# Nanobody substitutions at the interface with a Streptomyces DUF4440 protein

The target is a DUF4440 domain-containing protein from Streptomyces.

Target sequence: MCRPAPLEDAVTSDGESQVDTDREPDAVRAAVEGELRLMDPAVRSSRAEVVRLLDPEFTEVGASGRRHTYAEMIAELHDHPGSSVDGPVYEPSDITGVLLAPNLVHLTYETLFDGRRALRSSLWRKQDDHTGWRMYYHQGTPTS

Starting nanobody (VHH), numbered sequentially along the chain: EVQLVESGGGLVQAGGSLRLSCVASGITKLGAMMAWYRQPPGNERDWVATIYEGYKVYADSVKGRFTVSRDNAKNTLYLQMNSLEPEDTATYYCWDIGRRIWGQGTLVTVSS

Modelled complex:
């Protein structure tokens, strides 16, 4: 198992353009913020929000082993797990992010959903400075 | 029964400020993931802000003007709204995502 190196920098000197002691890179923070948005049932069922948060080339492999594409996600918003405000909600923990390239963040985390735990991996890709970060890939792996 | 009650709404002039509160009862602490939504008159509910641990996420329309925060000792979620615009007029709801509980709403009216 390969552990990615930390990308955080602490900046305390007066000569820097930023004195923010938050050690999480801006890119990783943006990706985590997007991931958290996608765990809200109201977001997962909103076409406008999902279009903002998913890369047009998005694909995923769910914890069930089923594959989904961007087009399927948009077409079936209300049918996906976690999209009902009256149903189960993903509860994340242990979110870790690594900036793999200037435009690519890898997130890993665990979820509890309807009593079931799964390990999650997602890739977030930056489209450009105006459109920001979007989820390119997601995979869930059930734990026993 | 668990309830979320928002307060702090009212009539305010454009450019003004309000602080909304959301107090939980019937539970010992707010959920880990909390959000604010708003429903403008005649429209659907729109997401405003989400707070989870050290992460605070905002809709583009309010970023830089609104601040979400929480006080776990008081079991209270806050929304500080500054530089209010008429387009911010809405009923504001707090949302406990994990428990799937909406508050009752508090009306904010921003007059020009």
């Amino acid at each position: 198992m390969c552990r990615p190196a930390p990308l955080e920098d602490a900046v305390t000197s007066d000569g820097e353009s930023q004195v923010d002691t938050d050690r999480e890179p801006d890119a990783v923070r943006a990706a985590v913020e997007g991931e958290l948005r996608l765990m809200d049932p109201a977001v997962r069922s909103s076409r406008a929000e999902v279009v903002r948060l998913l890369d047009p080339e998005f694909t995923e492999v769910g914890a069930s082993g089923r594959r989904h594409t961007y087009a399927e996600m948009i077409a079936e918003l209300h049918d996906h797990p976690g999209s009902s405000v009256d149903g189960p909600v993903y509860e994340p923990s242990d979110i870790t992010g690594v900036l793999l390239a200037p435009n690519l963040v890898h997130l890993t985390y665990e979820t509890l959903f309807d009593g079931r735990r799964a390990l999650r991996s997602s890739l977030w890709r930056k489209q450009d400075d105006h459109t920001g970060w979007r989820m390119y890939y997601h995979q869930g792996t059930p734990t026993s | 029964e668990v309830q979320l009650v928002e307060s702090g709404g009212g009539l305010v002039q454009a450019g003004g400020s309000l602080r909304l509160s959301c107090v939980a009862s019937g539970i010992t602490k707010l959920g880990a993931m909390m959000a604010w939504y708003r429903q403008p008159p005649g429209n659907e509910r729109d997401w405003v802000a989400t707070i989870y641990e050290g992460y605070k996420v905002y809709a583009d329309s309010v970023k830089g003007r609104f601040t979400v925060s929480r006080d776990n000792a008081k079991n209270t979620l806050y929304l500080q709204m500054n530089s209010l615009e008429p387009e911010d007029t809405a009923t504001y709801y707090c949302w406990d995502i994990g428990r799937r509980i909406w508050g009752q709403g508090t009306l904010v009216t921003v007059s020009s």

All structures and changes in binding described here come from a structure prediction model, and none is a laboratory measurement.

## CDR1 and the target strand around Glu91

Round 1 introduces A32R/M33W/K56L into the starting nanobody, and the variant ranks higher, becoming the incumbent on which the next substitutions are made. Binder Ala32 has no stable partner, whereas Arg32 forms a salt bridge with target Glu91. Binder Trp33 keeps the methionine's contacts with target Met39 and Pro92, and its broad ring also reaches Asp40 and Val89. Binder residue 56 only grazes target Glu33 as either lysine or leucine. Elsewhere, binder Trp95 loses its hydrogen bond to target Asp40, and binder Ile97 its packing there. The new CDR1 contacts plausibly outweigh these losses, but no single substitution can be credited.

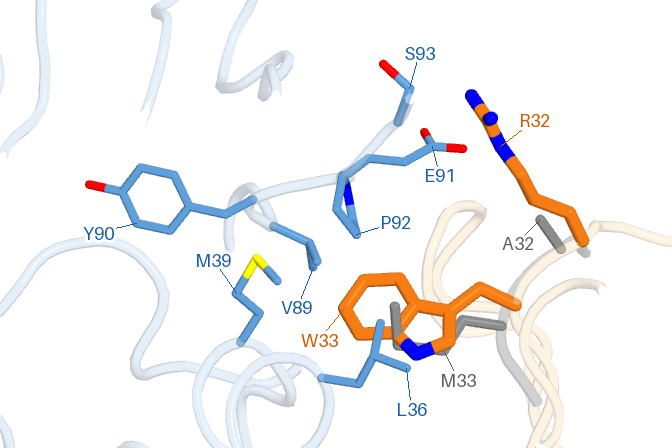
M33W and A32R near target Met39, Val89, Glu91 and Pro92, with old side chains in gray, new ones in orange and target residues in blue. The close-ups each come from a single predicted structure, whose polar contacts are dashed; some don't hold up in repeat predictions, and the text doesn't count them.

In round 2, R32E is predicted to impair binding and is discarded. The salt bridge to target Glu91 disappears, and the new glutamate finds no lasting partner. The pose also shifts, and binder Tyr55 loses contact with target Thr21. Replacing an attractive charge pair with neighboring negative charges is a likely cause.

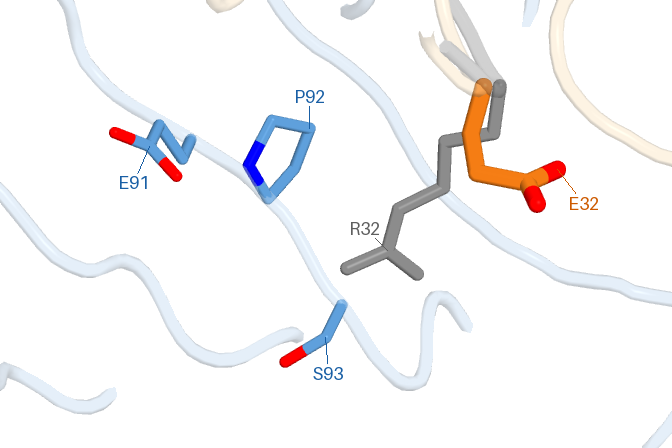
R32E beside target Glu91, Pro92 and Ser93.

Round 3 combines R32I/G54P/R100N, which comes out far behind in the prediction. The model cannot place this variant reliably, so only the incumbent's contacts offer clues. Isoleucine cannot form the salt bridge to target Glu91. Asparagine may be too short to replace binder Arg100, which hydrogen-bonds to the backbone of target Gly87 and rests against Gly87 and Val89. Proline could also distort CDR2 at binder Gly54. These possibilities cannot be separated here.

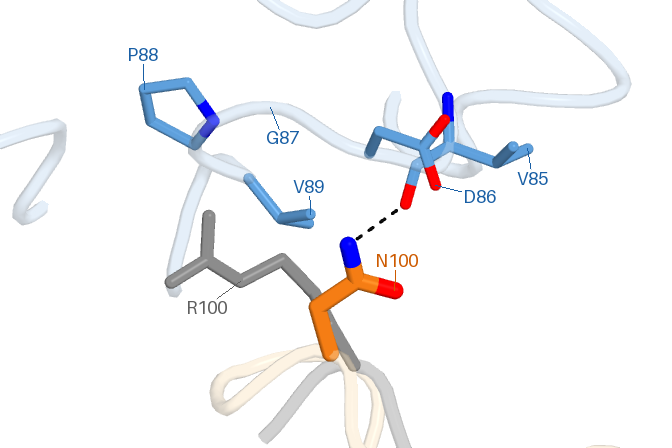
R100N alongside the target stretch from Val85 to Val89.

## The CDR2 tyrosines

Round 4 tests Y52I/E53L/G54S, and it ranks far below the incumbent, with no dependable model of the complex. Binder Tyr52 lies against target Leu36, Pro92 and Ile95 and hydrogen-bonds to the Pro92 backbone. Isoleucine is hydrophobic but has neither the ring nor the hydroxyl. Binder Glu53 and Gly54 make little or no target contact, so suspicion falls on the lost tyrosine, although the other substitutions could alter the loop's shape.

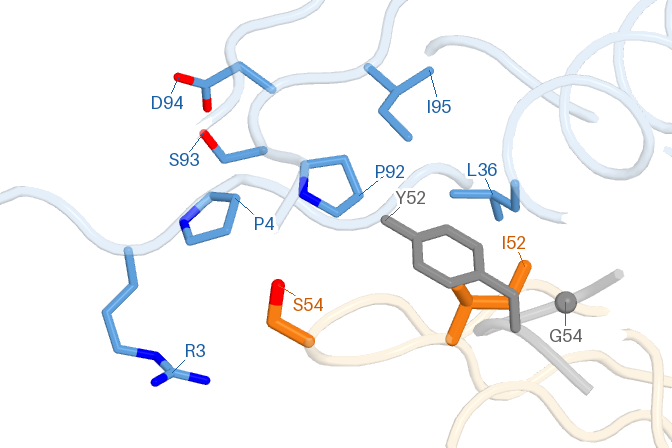
Y52I and G54S with target Arg3, Pro4, Leu36 and Pro92 through Ile95.

The round 5 variant, R32K/Y55L/L56I, is predicted to bind more weakly and is not kept. Binder Lys32 only brushes target Glu91, without the salt bridge. Binder Leu55 retains packing against target Arg29 and Val32 but gives up the tyrosine's contacts with Thr21, Glu24 and Leu36, including a hydrogen bond to Glu24. Binder residue 56 stays marginal. Shorter reach at position 32, position 55 or both may explain the decline.

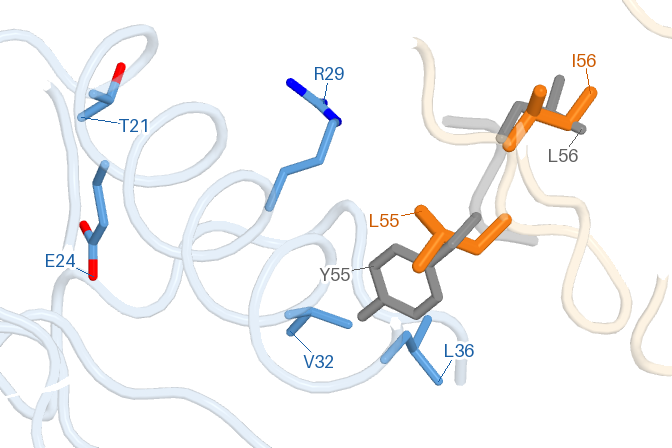
Y55L and L56I with target Thr21, Glu24, Arg29, Val32 and Leu36.

## CDR3 and CDR2 around target Asp40 and Leu36

Round 6 makes the single substitution I97Y, which is predicted to improve binding and joins the incumbent. Binder Ile97 merely skims target Asp40, Pro41 and Val89, while Tyr97 presses against Asp40 and hydrogen-bonds to it. A tyrosine suits an acidic loop residue because it carries a hydrogen-bond donor at the end of a flat packing surface. This gain apparently outweighs the lost contact between binder Trp95 and target Pro41.

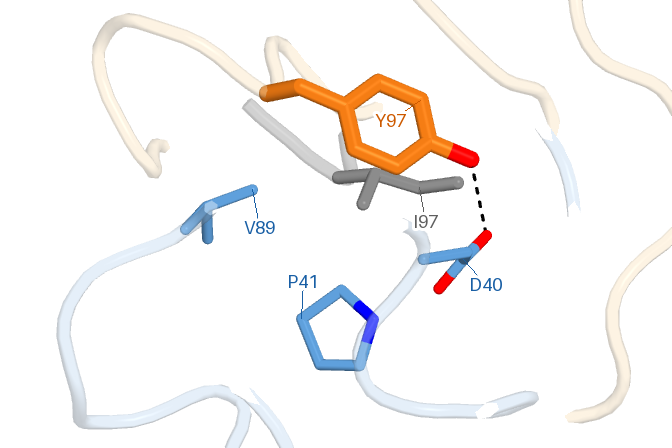
I97Y next to target Asp40, Pro41 and Val89.

In round 7, Y52T is greatly inferior by the score, and the model no longer settles on a binding arrangement. Threonine keeps a hydroxyl but is probably too short to reach the backbone of target Pro92 or to cover Leu36 and Ile95. Unlike round 4, this variant isolates binder Tyr52 and shows that replacing it alone can undo the predicted interface.

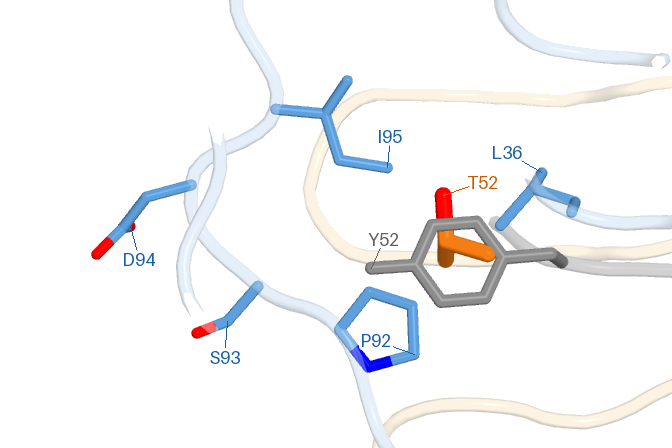
Y52T facing target Leu36 and Pro92 through Ile95.

V57I, in round 8, comes out ahead in the prediction and is carried forward. Binder Val57 sits against Glu33 and Arg37 on a target helix. Isoleucine preserves these contacts and adds target Leu36, suggesting that its extra carbon fills a small hydrophobic gap along the helix.

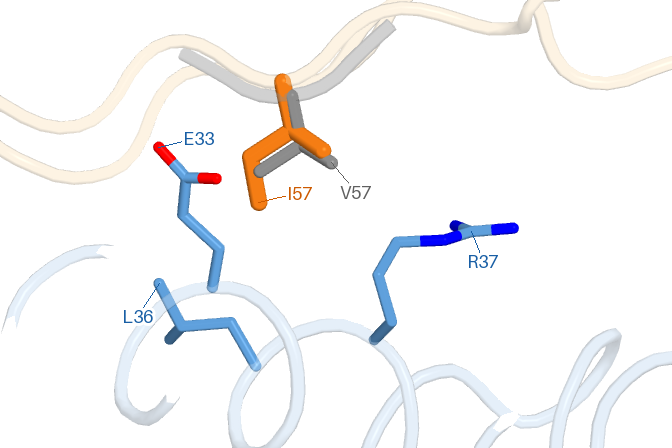
V57I against target Glu33, Leu36 and Arg37.

Round 9 brings W95L, which ranks higher and becomes part of the incumbent. By this stage binder Trp95 has only a glancing contact with target Val85, and Leu95 makes no persistent contact, so direct interactions do not explain the gain. Binder Trp33, however, now also packs against target Tyr90. The smaller residue may give nearby side chains room to settle.

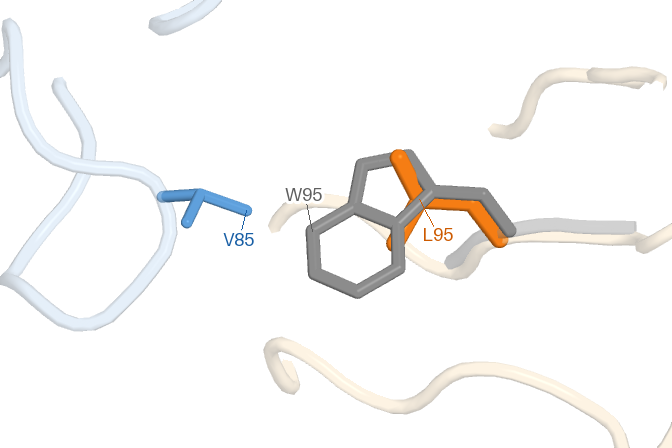
W95L with target Val85.

With Y97D in round 10, the nanobody is predicted to bind much more weakly, and its placement becomes uncertain. The substitution removes the tyrosine that packs against and hydrogen-bonds to target Asp40. In the incumbent's pose it would also put a carboxylate near that acidic residue, so repulsion may compound the loss.

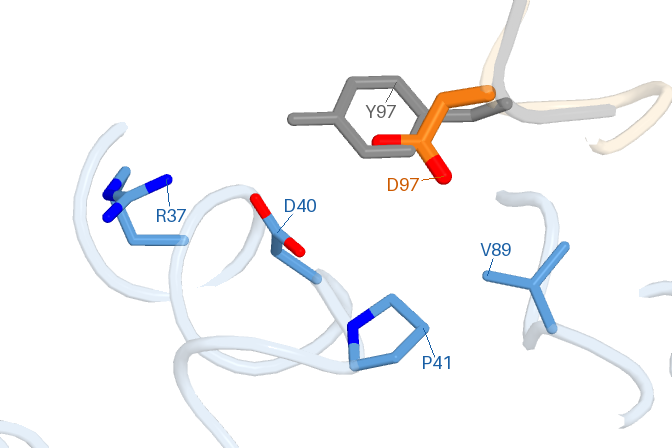
Y97D, laid onto the earlier design's pose, with target Arg37, Asp40, Pro41 and Val89.

## Light contacts and aromatic contacts across the CDRs

Round 11 tests R32K alone; it ranks about level with the incumbent, and Arg32 stays. In the current complex, binder Arg32 no longer forms its earlier salt bridge and only grazes target Glu91, Pro92 and Ser93. Lysine makes a hydrogen bond to the target Pro92 backbone without a net benefit. Either positive residue seems acceptable here. This hints that the round 5 decline came from the other substitutions, although the surrounding sequence has since changed.

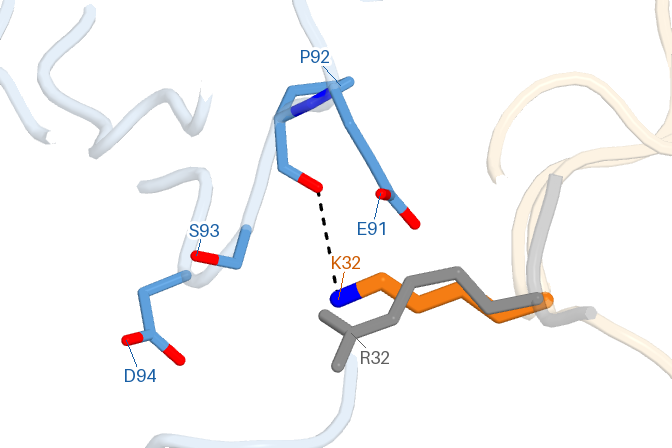
R32K beside target Glu91 through Asp94.

In round 12, T50P falls far behind in the prediction and yields no trustworthy pose. Binder Thr50 is only in slight contact with target Arg37, so lost contacts are an unlikely explanation. Proline restricts the backbone and removes an amide hydrogen, which could disturb the structure supporting CDR2.

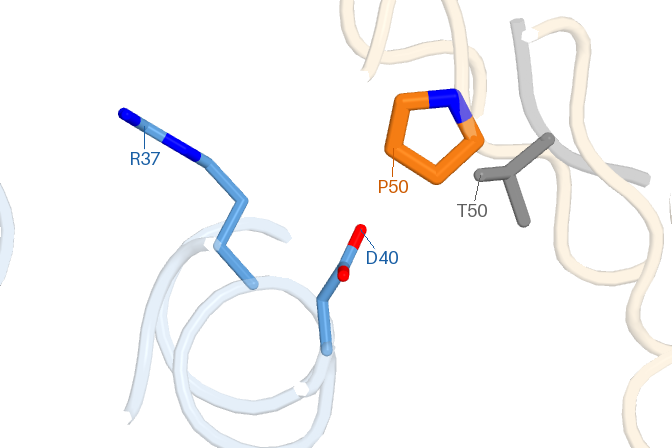
T50P near target Arg37 and Asp40.

Round 13 introduces Y97V, which is predicted to impair binding severely and is dropped. Binder Val97 scarcely reaches target Asp40, Pro41 and Val89, and the hydrogen bond to Asp40 is gone. Binder Trp33 trades target Tyr90 for Asp40, and binder Arg32 gains a hydrogen bond to the target Pro92 backbone, but these adjustments do not compensate. Tyrosine thus outranks isoleucine, aspartate and valine, consistent with a need for both reach and a hydrogen-bond donor.

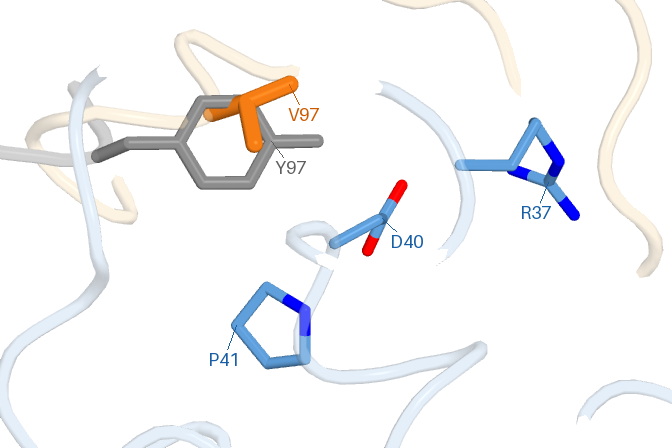
Y97V with target Arg37, Asp40 and Pro41.

T50N, in round 14, ranks far lower than the incumbent. Binder Asn50 makes only faint contact with target Arg37 and Asp40, yet the nanobody shifts on the target. Binder Trp33 loses its packing against target Tyr90 and Glu91, while binder Tyr97 picks up target Pro41. Together with round 12, this suggests that Thr50 helps position the surrounding interface.

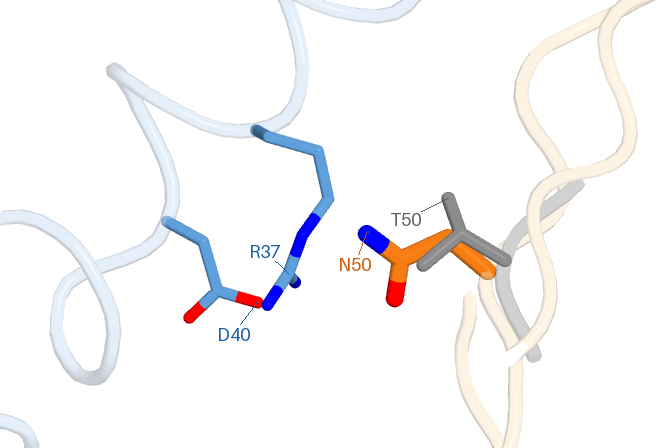
T50N near target Arg37 and Asp40.

Round 15 combines Y52K/Y55F/L56M, which is far inferior by the score and leaves the binding geometry unresolved. Lysine replaces binder Tyr52 with a flexible, charged chain at the hydrophobic patch of target Leu36, Pro92 and Ile95. Phenylalanine could in principle preserve the packing of binder Tyr55 against target Arg29, Val32 and Leu36, and binder Leu56 hardly meets the target. Given round 7, Y52K is the likeliest cause, though it is not isolated here.

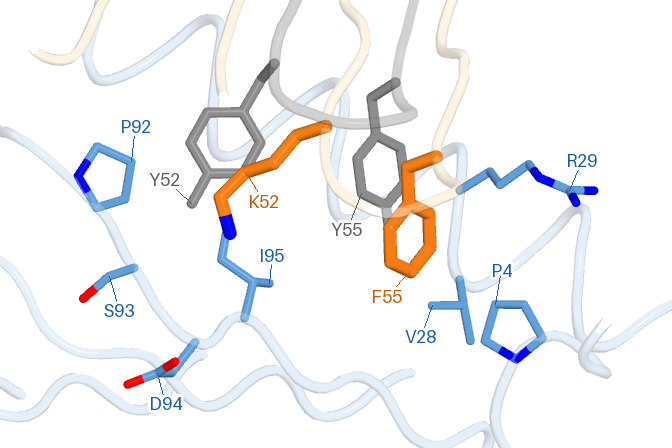
Y55F and Y52K with target Pro4, Val28, Arg29 and Pro92 through Ile95.

## The assembled interface

The best design is the round 9 incumbent, carrying A32R/M33W/K56L/V57I/W95L/I97Y. It ranks far above the starting nanobody, and its interface is predicted with confidence.

Final sequence: EVQLVESGGGLVQAGGSLRLSCVASGITKLGRWMAWYRQPPGNERDWVATIYEGYLIYADSVKGRFTVSRDNAKNTLYLQMNSLEPEDTATYYCLDYGRRIWGQGTLVTVSS

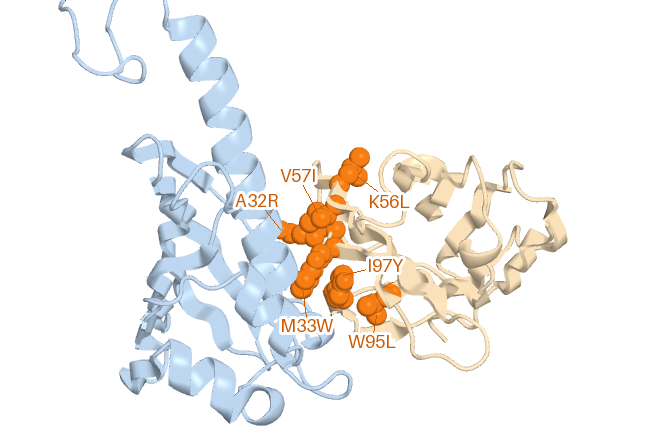
The whole final complex, with the target in pale blue, the binder in pale orange and side chains that differ from the start as orange spheres.

The predictions favor a binder that covers this target with aromatic side chains and well-placed hydrogen bonds. The clearest preferences are for tyrosine at binder position 52, spanning target Leu36, Pro92 and Ile95 and bonding to the Pro92 backbone, and at position 97, engaging target Asp40. Isoleucine is preferred to valine at binder position 57, against the target helix. Binder Trp33 covers target Met39 and Val89 through Pro92, and binder Tyr55 covers target Arg29, Val32 and Leu36, although both positions are varied only in combination.

Other modelled contacts, not tested individually, complete the site: binder Tyr37 hydrogen-bonds to target Asp40, binder Trp47 rests on target Arg37, and binder Arg100 on target Val89. Among binder positions with little direct contact, the predictions favor arginine or lysine at 32, threonine at 50 and leucine over tryptophan at 95. They disfavor acidic residues facing target Glu91 or Asp40, short replacements for binder Tyr52 or Tyr97, and proline or asparagine at binder position 50.